Side-chain swaps in a minibinder against a serine/threonine protein phosphatase

The target was a serine/threonine protein phosphatase, a type of enzyme that removes phosphate groups from proteins. Its site consisted mostly of loops, with a short helical stretch and part of a strand, and mixed nonpolar side chains with histidines and acidic residues.

The target sequence, possibly one domain of the protein: MSCVWITSDLHLGHKNIGKFRDDIEDTQANTDWIVDFWLKNVRKRDTVIMLGDTAFTEEAVGILAGLPGRKVQYGGNHDDLPVSSYMRAFDVIRGCEKYKKLGWLSHFPLHPDELRGHFSIHGHVHYATIDDYRYVNVCCDNLQRNIGQPMIRLTDLRQLLDKRRESKEVSYDF

The starting binder, a helical design of 63 residues: MLTEYEKRDIEQQFAALLGQSEAGRYRYFKWYFKIMGYSEEKAKEALEFVDALVAAHEARKRQ

Structure prediction before any mutation:
Amino acid sequence: MSCVWITSDLHLGHKNIGKFRDDIEDTQANTDWIVDFWLKNVRKRDTVIMLGDTAFTEEAVGILAGLPGRKVQYGGNHDDLPVSSYMRAFDVIRGCEKYKKLGWLSHFPLHPDELRGHFSIHGHVHYATIDDYRYVNVCCDNLQRNIGQPMIRLTDLRQLLDKRRESKEVSYDF
Amino acid sequence: MLTEYEKRDIEQQFAALLGQSEAGRYRYFKWYFKIMGYSEEKAKEALEFVDALVAAHEARKRQ
């Protein structure tokens, strides 16, 4: 049985990530944290959806390419690498799109007027919380803080969304 | 008050919003700075930075 995982803003290869991410000493510690979780939990038949700012160097792309699972990116990256480099790791790259039974997948949170009754599943803002239950921040550091791991299963995210619909509260319970 | 990290993030968002109207971009940024908890002073500084990005973009188009 395969799983779909969702995450964002892995920042693999980011030189200064240790200055901004809790309990992460440096670039290598960030990589070790992500890779250790990935190798333990993600299987070859799984899919990992990433919402941008994933890999910042050719070396980081190589690390990502060597990890198990199908790799899908939604939203753009603001990385300095050519597209051909990212295609070594990603099987598919898409723009901002509505994903069936979730809502909008994009790197940036969407303006409220663009939601059209759907959730905004986004990255970019790291630990920041938008005080609106329709916004779910799946940055890996925010997920670590709120659910104890850097990636969330699609099935768990759907349960989280169901709870949000009922409570109308910003919660990461599922 | 704007950090270098915040400036880079605004630049990234501006690039992603280039397909929007000028009014649409400002509407997005005004909302974004509010939900991110910027003070009135910081939001003014950030919108001035967006103005500078607009000016630079318009200058490149004329070349």

The binder's first helix lay against the target's Phe108 and His124, near Asp53. Its second helix covered the target's Pro109 through Asp113 and a nonpolar patch formed by Val125, Ala128 and Ile130. All structures and binding changes described here were predicted by a computational model, and none was observed experimentally.

The first design swapped the binder's Gln13 for valine (Gln13Val). This first-helix glutamine had rested against the target's Phe108 and His124, hydrogen bonding to the latter. The swap was computed to be favorable, and the design became the running best. Val13 touched only Phe108, while binder Tyr5 lost a hydrogen bond to the target's His126, and binder Asp9 and Tyr32 lost packing against the target's His124 and Val125, respectively. A compact nonpolar group may suit the phenylalanine ring, though the contacts alone did not explain the gain.

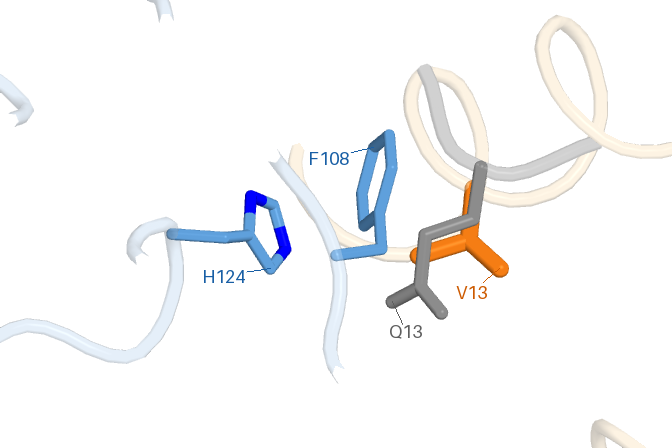
Gln13Val beside the target's Phe108 and His124, with the old side chain in gray, the new one in orange and target residues in blue. Only one of the repeated predictions is pictured each time, with dashes for its possible hydrogen bonds; a bond that most other predictions lack is treated as absent in the text.

Val13Ile then added a carbon to the valine that touched the target's Phe108. Predicted binding was about the same, and valine stayed. Isoleucine reached the target's His124 as well, and binder Gln12 gained a hydrogen bond to the target's Asp53, but either branched nonpolar residue seemed sufficient here.

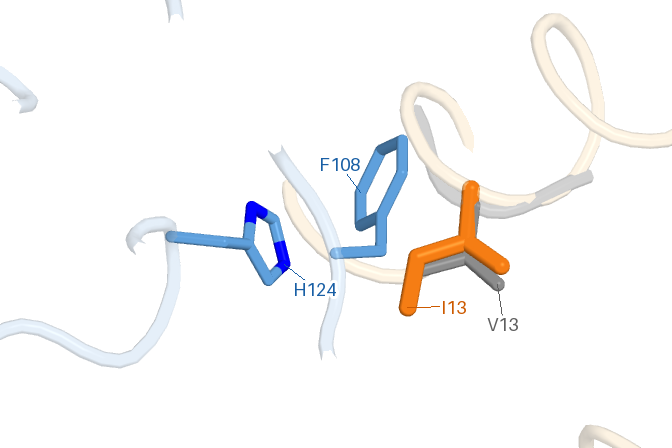
Val13Ile with the target's Phe108 and His124.

In the second helix, Met36Glu replaced a methionine that lay against the target's Val125 and Ala128. This design was predicted to bind more weakly and was set aside. Glutamate only grazed those residues, probably because a charged group gives up water reluctantly and a nonpolar patch offers little in return.

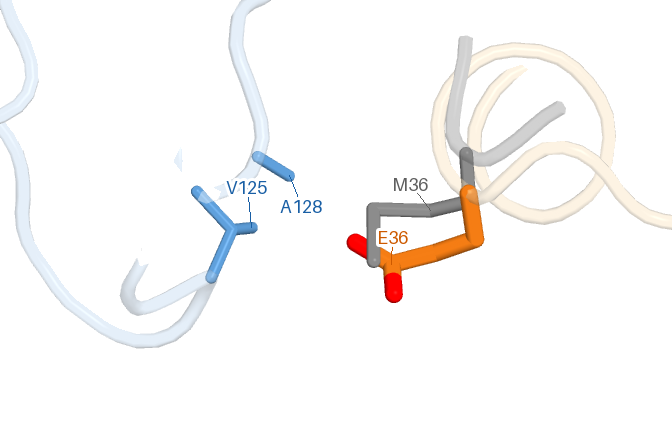
Met36Glu near the target's Val125 and Ala128.

Ala55Asp changed a third-helix residue that had no lasting contact with the target. The swap was computed to be neutral and was not kept. Aspartate found no partner either, which suggested that a charge away from the interface mattered little.

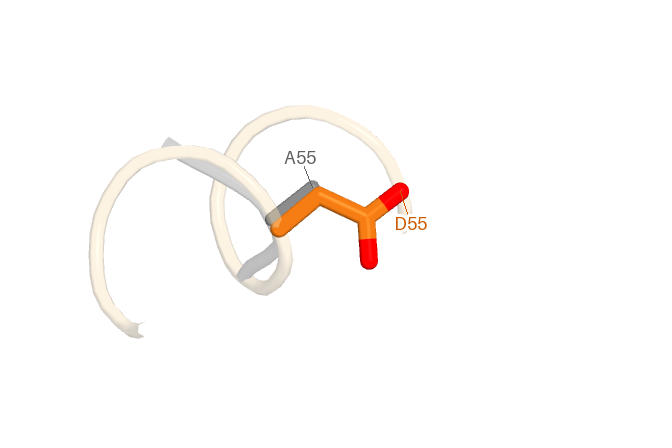
Ala55Asp, with no target residue near enough to draw.

Back in the first helix, Asp9Phe replaced an aspartate that, in the running best, hydrogen bonded to the target's His124. The result was computed to be strongly unfavorable, so Asp9 remained. The new ring lay against the target's Phe108 and His124, but this packing apparently could not make up for the lost polar interaction, and the extra bulk may have been hard to accommodate.

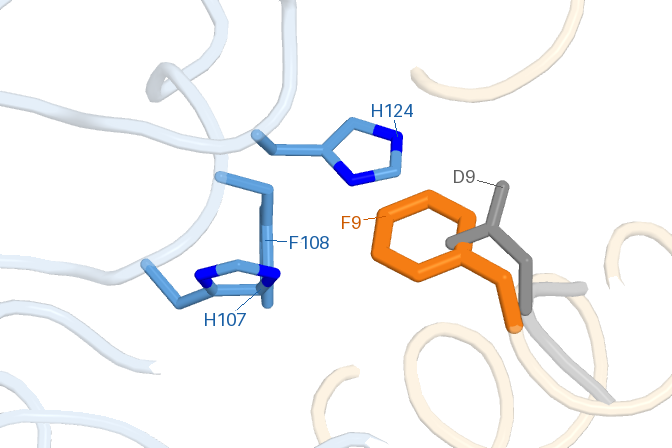
Asp9Phe with the target's His107, Phe108 and His124, the old binder laid onto the new pose.

The next design combined Tyr28Met, Trp31Glu and Ile35Thr along the second helix. Tyr28 had hydrogen bonded to the backbone of the target's Pro109 and touched His111. Trp31 had spread across the target's Pro109, Leu110, His111, Pro112 and Tyr135, and Ile35 had met its Ile130. The design was predicted to bind far more weakly and was dropped.

The binder now sat differently. Met28 lay on the target's Val125, Ala128 and Ile130; Glu31 touched its Ala128 and hydrogen bonded to its Thr129 backbone; and Thr35 met its His126 and Tyr127. Losing the aromatic rings probably released the helix from the segment around Pro109, though no single swap could be blamed.

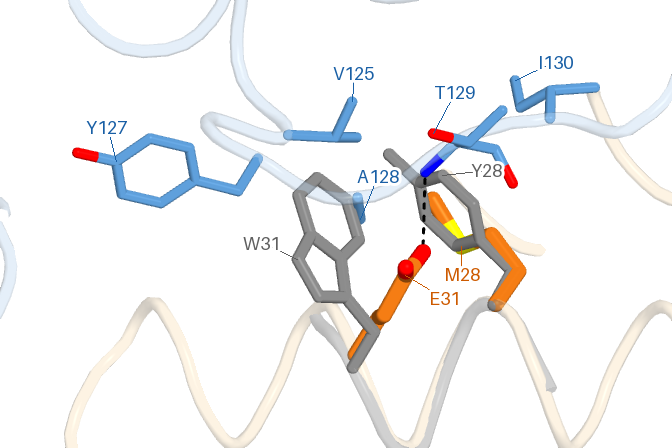
Trp31Glu and Tyr28Met with the target's Val125 and Tyr127 through Ile130, the old binder laid onto the new pose.

Asp9Pro returned to the aspartate that hydrogen bonded to the target's His124. This swap was computed to be unfavorable and was discarded. Proline scarcely reached the histidine, although binder Gln12 picked up a hydrogen bond to the target's Asp53 and contact with its His78. Like phenylalanine, proline could not supply aspartate's hydrogen bond, a plausible shared cause, and it may also have strained the helix.

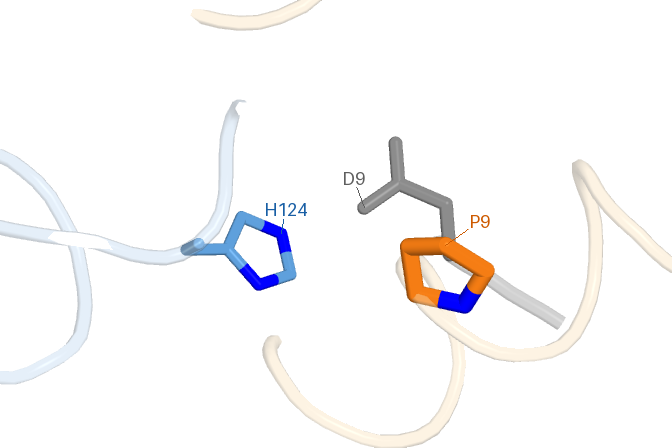
Asp9Pro beside the target's His124.

One helical turn earlier, Tyr5Ile replaced a ring that leaned on the target's Phe20. Predicted binding hardly changed, and the running best stood. Isoleucine made no persistent contact with the target, so the meeting of the aromatic rings had probably contributed little. A visible contact need not be an important one.

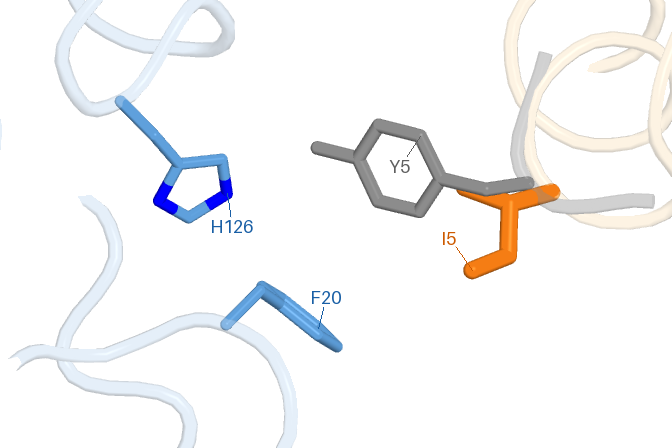
Tyr5Ile with the target's Phe20 and His126.

Tyr28Pro altered only the tyrosine that bonded to the target's Pro109 backbone and touched His111. The binder was predicted to bind much more weakly, and Tyr28 was retained. No reliable placement on the target emerged, so new contacts could not be read. Proline removed the ring and hydroxyl, and it also lacks the backbone NH that helps hold a helix together; either loss could have mattered.

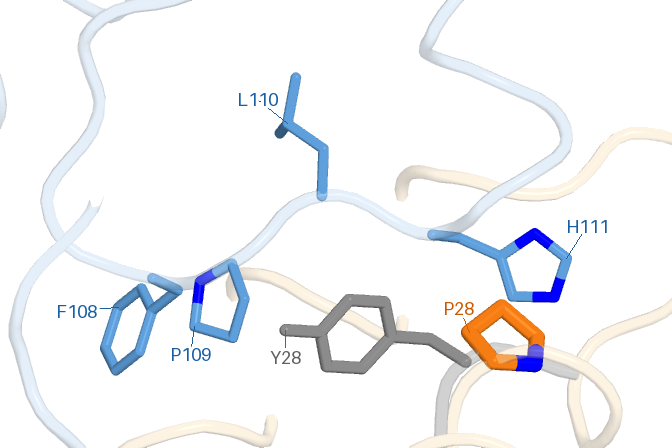
Tyr28Pro with the target's Phe108, Pro109, Leu110 and His111.

Tyr5Leu, Ile35Gln and Met36Tyr came together in another design. On the target, Phe20 had been the partner of binder Tyr5, Ile130 that of Ile35, and Val125 and Ala128 those of Met36. The combination was computed to be highly unfavorable and went no further. Those contacts all persisted, and Tyr36 even reached Ile130, so lost contact did not explain the result. A polar amide and a rigid, bulky ring may have fitted the nonpolar patch poorly, but their effects were not separated.

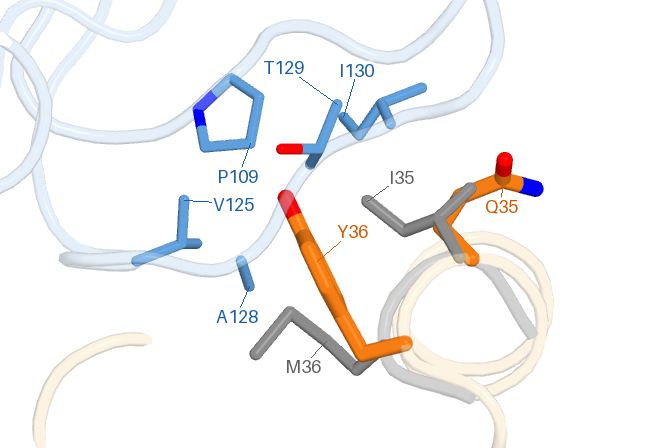
Met36Tyr and Ile35Gln with the target's Pro109, Val125, Ala128, Thr129 and Ile130.

Gln12Leu put a nonpolar residue in place of a first-helix glutamine that, in the running best, rested on the target's His124. This design was predicted to bind more weakly, leaving glutamine in place. Leucine touched the target's His78 instead. With histidines and the target's Asp53 nearby, this position may be better served by a polar side chain.

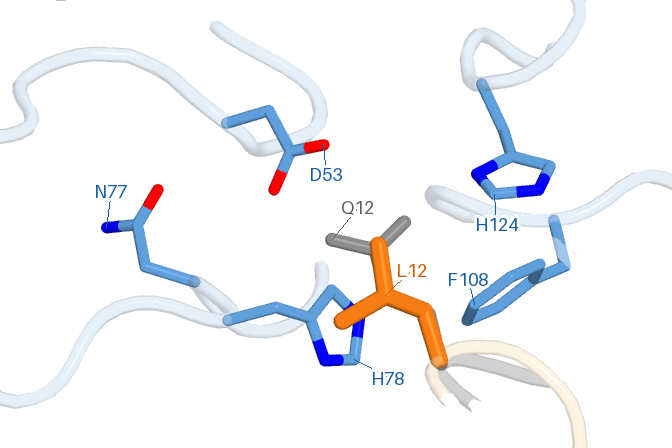
Gln12Leu among the target's Asp53, Asn77, His78, Phe108 and His124.

Ile35Arg exchanged the isoleucine lying on the target's Ile130 for a long, positively charged residue. The swap was computed to be unfavorable and was not carried forward. Arginine kept the Ile130 contact and hydrogen bonded to the target's Asp131 backbone, while binder Gln12 bonded to the target's Asp53 and binder Tyr28 met its Leu110. The cost of holding a large charged group against a nonpolar surface may have outweighed these additions.

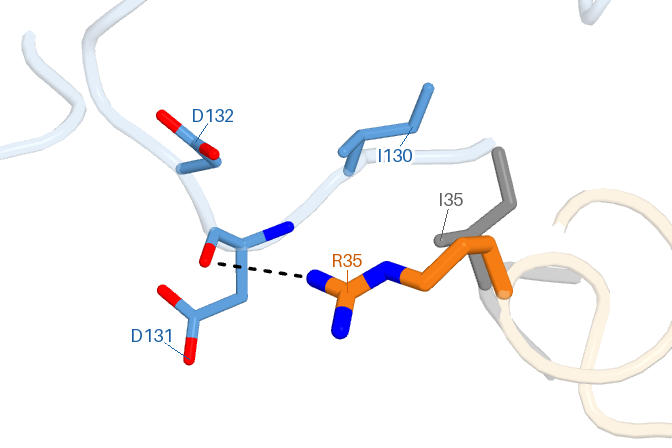
Ile35Arg with the target's Ile130, Asp131 and Asp132.

Trp31Leu changed just the tryptophan that spanned the target's Pro109 through Pro112 and Tyr135. With leucine there, the design was predicted to bind far more weakly, and it was rejected. The model could not settle on where the binder sat. Since leucine is also nonpolar, the broad, flat shape of tryptophan was probably what this surface needed.

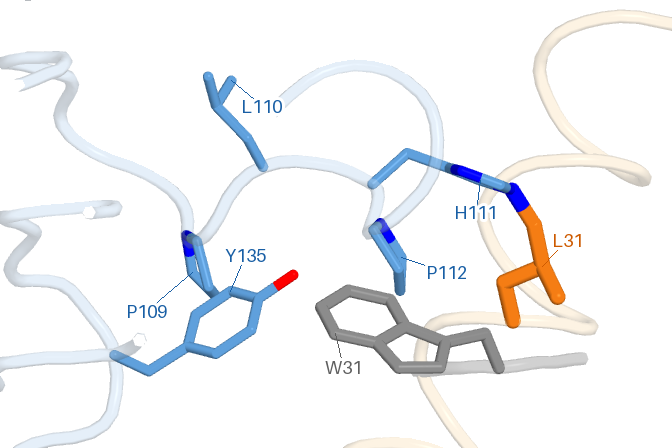
Trp31Leu with the target's Pro109 through Pro112 and Tyr135.

Another design joined Asp9Met, Val13Ile and Arg27Asn. Asp9 had bonded to the target's His124 and Val13 had touched its Phe108, while Arg27, in the second helix, had lain against its His111 and formed salt bridges with its Asp113 and Glu114. Together the swaps were computed to be strongly unfavorable, and none was kept. Met9 touched His124 without a hydrogen bond, Ile13 met Phe108 and His124, and Asn27 hydrogen bonded to His111 but made no salt bridge. Because Val13Ile alone had been neutral, the likelier causes lay at positions 9 and 27, in unknown proportion.

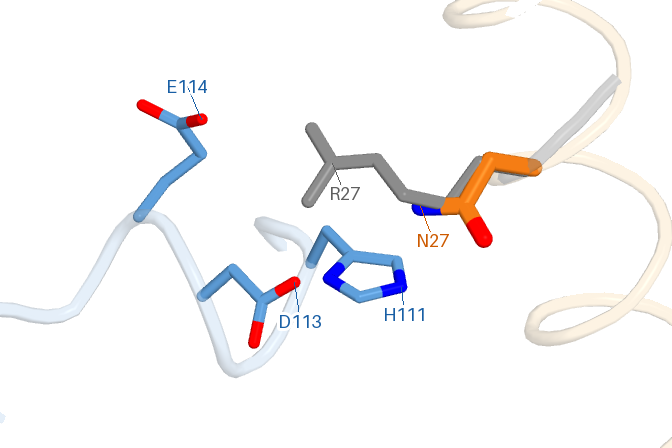
Arg27Asn with the target's His111, Asp113 and Glu114.

Gln12Glu, Ala16Gly and Ile35Ala changed binder residues that had touched the target's His124, Phe108 and Ile130, respectively. This design was predicted to bind more tightly and became the running best, with all three swaps joining Val13.

Glu12 still rested on His124 but sat near the like charge of the target's Asp53. Gly16 only brushed Phe108, and Ala35 still met Ile130, which binder Met36 now reached too. The smaller alanine may have let the second helix settle against the nonpolar patch. However, like charges repel and glycine usually destabilizes helices, so the contacts explained the gain poorly, and no swap could be credited alone.

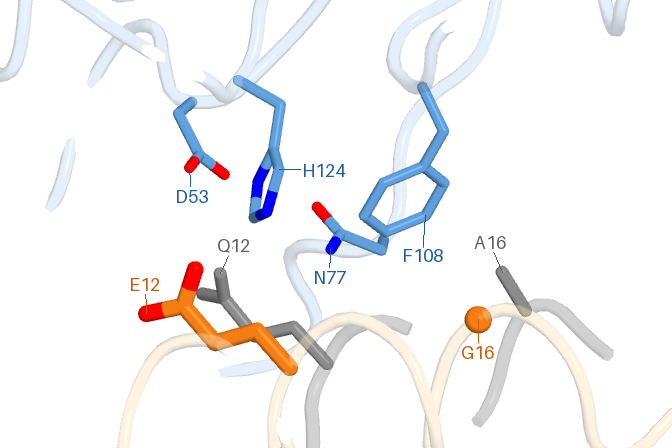
Gln12Glu and Ala16Gly with the target's Asp53, Asn77, Phe108 and His124.

On this new background, Val54Ser altered a third-helix valine with no stable target contact. The swap was computed to make little difference, and valine stayed. Serine likewise remained off the interface. Binder Arg27 lost its salt bridge to the target's Glu114, suggesting that this particular pairing was dispensable.

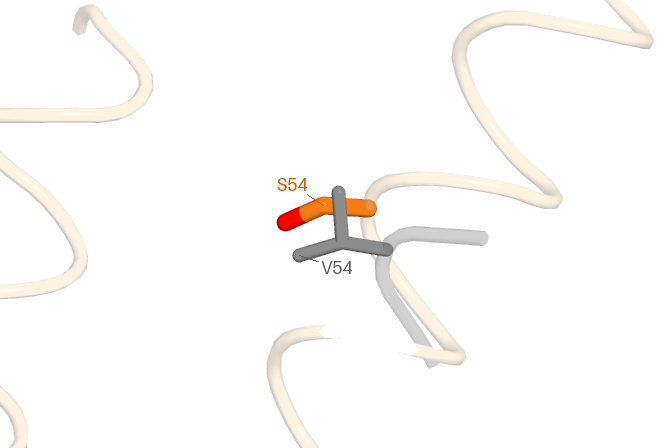
Val54Ser, with no target residue close enough to show.

Gln20Lys placed a positive charge in a binder loop, where glutamine had made no sustained contact with the target. The design was predicted to bind about as tightly as the running best and was not adopted. Lysine just reached the target's Glu114, perhaps too loosely for their opposite charges to help.

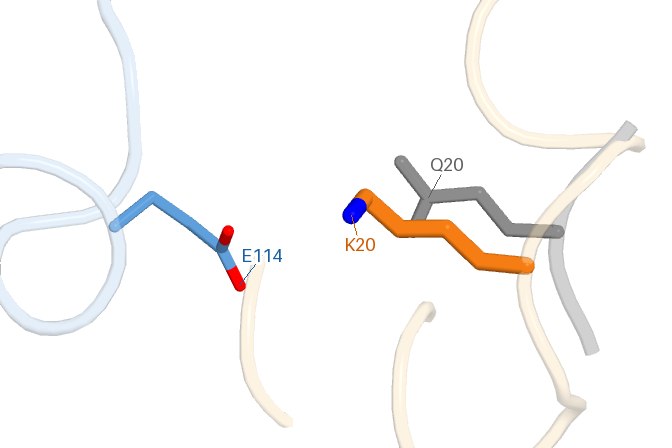
Gln20Lys near the target's Glu114.

Tyr28His, Trp31Phe and Tyr32Phe exchanged second-helix aromatic residues for other aromatics. In the running best, Tyr28 bonded to the target's Pro109 backbone, Trp31 covered its Pro109 through Pro112, Ile130 and Tyr135, and Tyr32 hydrogen bonded to its His124. The set was computed to be very unfavorable and was abandoned. No dependable bound arrangement was found. Aromatic character alone was apparently insufficient, with ring size and hydroxyl placement both possible reasons, although the swaps were not tested individually.

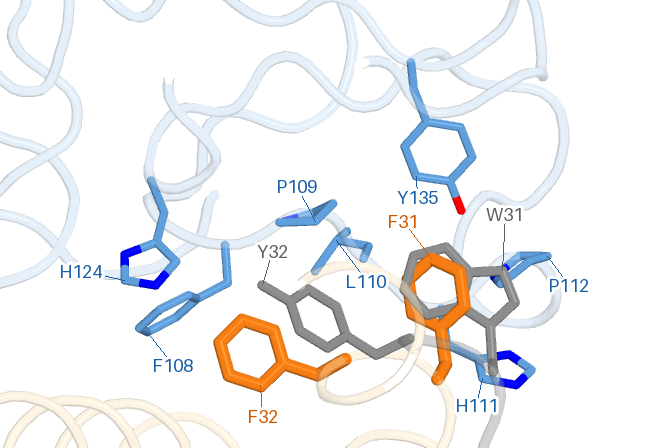
Trp31Phe and Tyr32Phe with the target's Phe108 through Pro112, His124 and Tyr135.

Gln20Lys appeared again alongside Glu48Ala and His57Tyr in the third helix. None of the replaced residues had held a steady contact with the target. Predicted binding was essentially unchanged, as was the running best. Ala48 and Tyr57 stayed off the interface, while Lys20 formed a salt bridge with the target's Glu114 and binder Arg27 lost its own. One partner may simply have replaced the other.

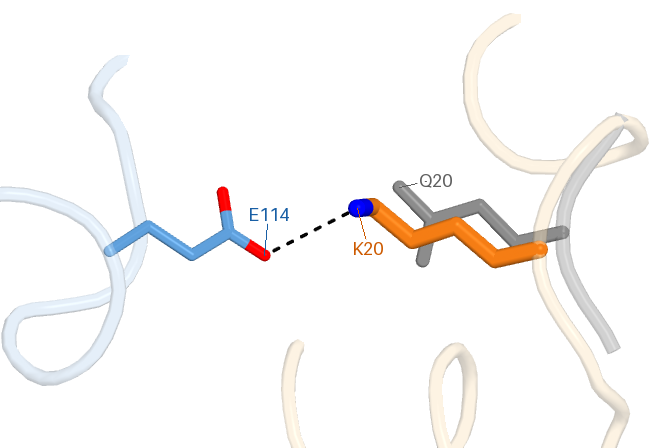
Gln20Lys in the combined design, with the target's Glu114.

The best design overall carried Gln12Glu, Gln13Val, Ala16Gly and Ile35Ala, and was predicted to bind far more tightly than the starting binder.

Its sequence: MLTEYEKRDIEEVFAGLLGQSEAGRYRYFKWYFKAMGYSEEKAKEALEFVDALVAAHEARKRQ

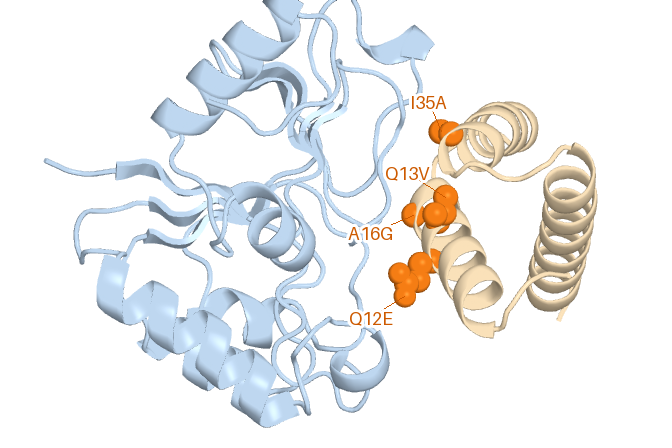
The whole final complex, with the target in pale blue, the binder in pale orange and side chains that differ from the start as orange spheres.

Taken together, the predictions favored a binder anchored by its second helix, with tryptophan at position 31 across the target's Pro109 through Pro112 and Tyr135, and tyrosine at 28 bonded to the Pro109 backbone. Binder Arg27 beside the target's Asp113 and Glu114, and binder Tyr32 bonded to its His124, also seemed worth keeping, though they were changed only in combinations. Against the target's Val125 and Ile130, the preference was for nonpolar residues: methionine at 36 and, in the best design, alanine at 35.

In the first helix, the predictions favored aspartate at 9 to hydrogen bond with the target's His124, valine or isoleucine at 13 against its Phe108, and a polar residue at 12. The swaps at binder positions 5 and 20 and in the third helix offered no gain. The changes to avoid, by these predictions, were shrinking Trp31, putting proline in the contacting helices, making positions 9 or 12 nonpolar, and bringing charged side chains onto the target's nonpolar patch from positions 35 or 36.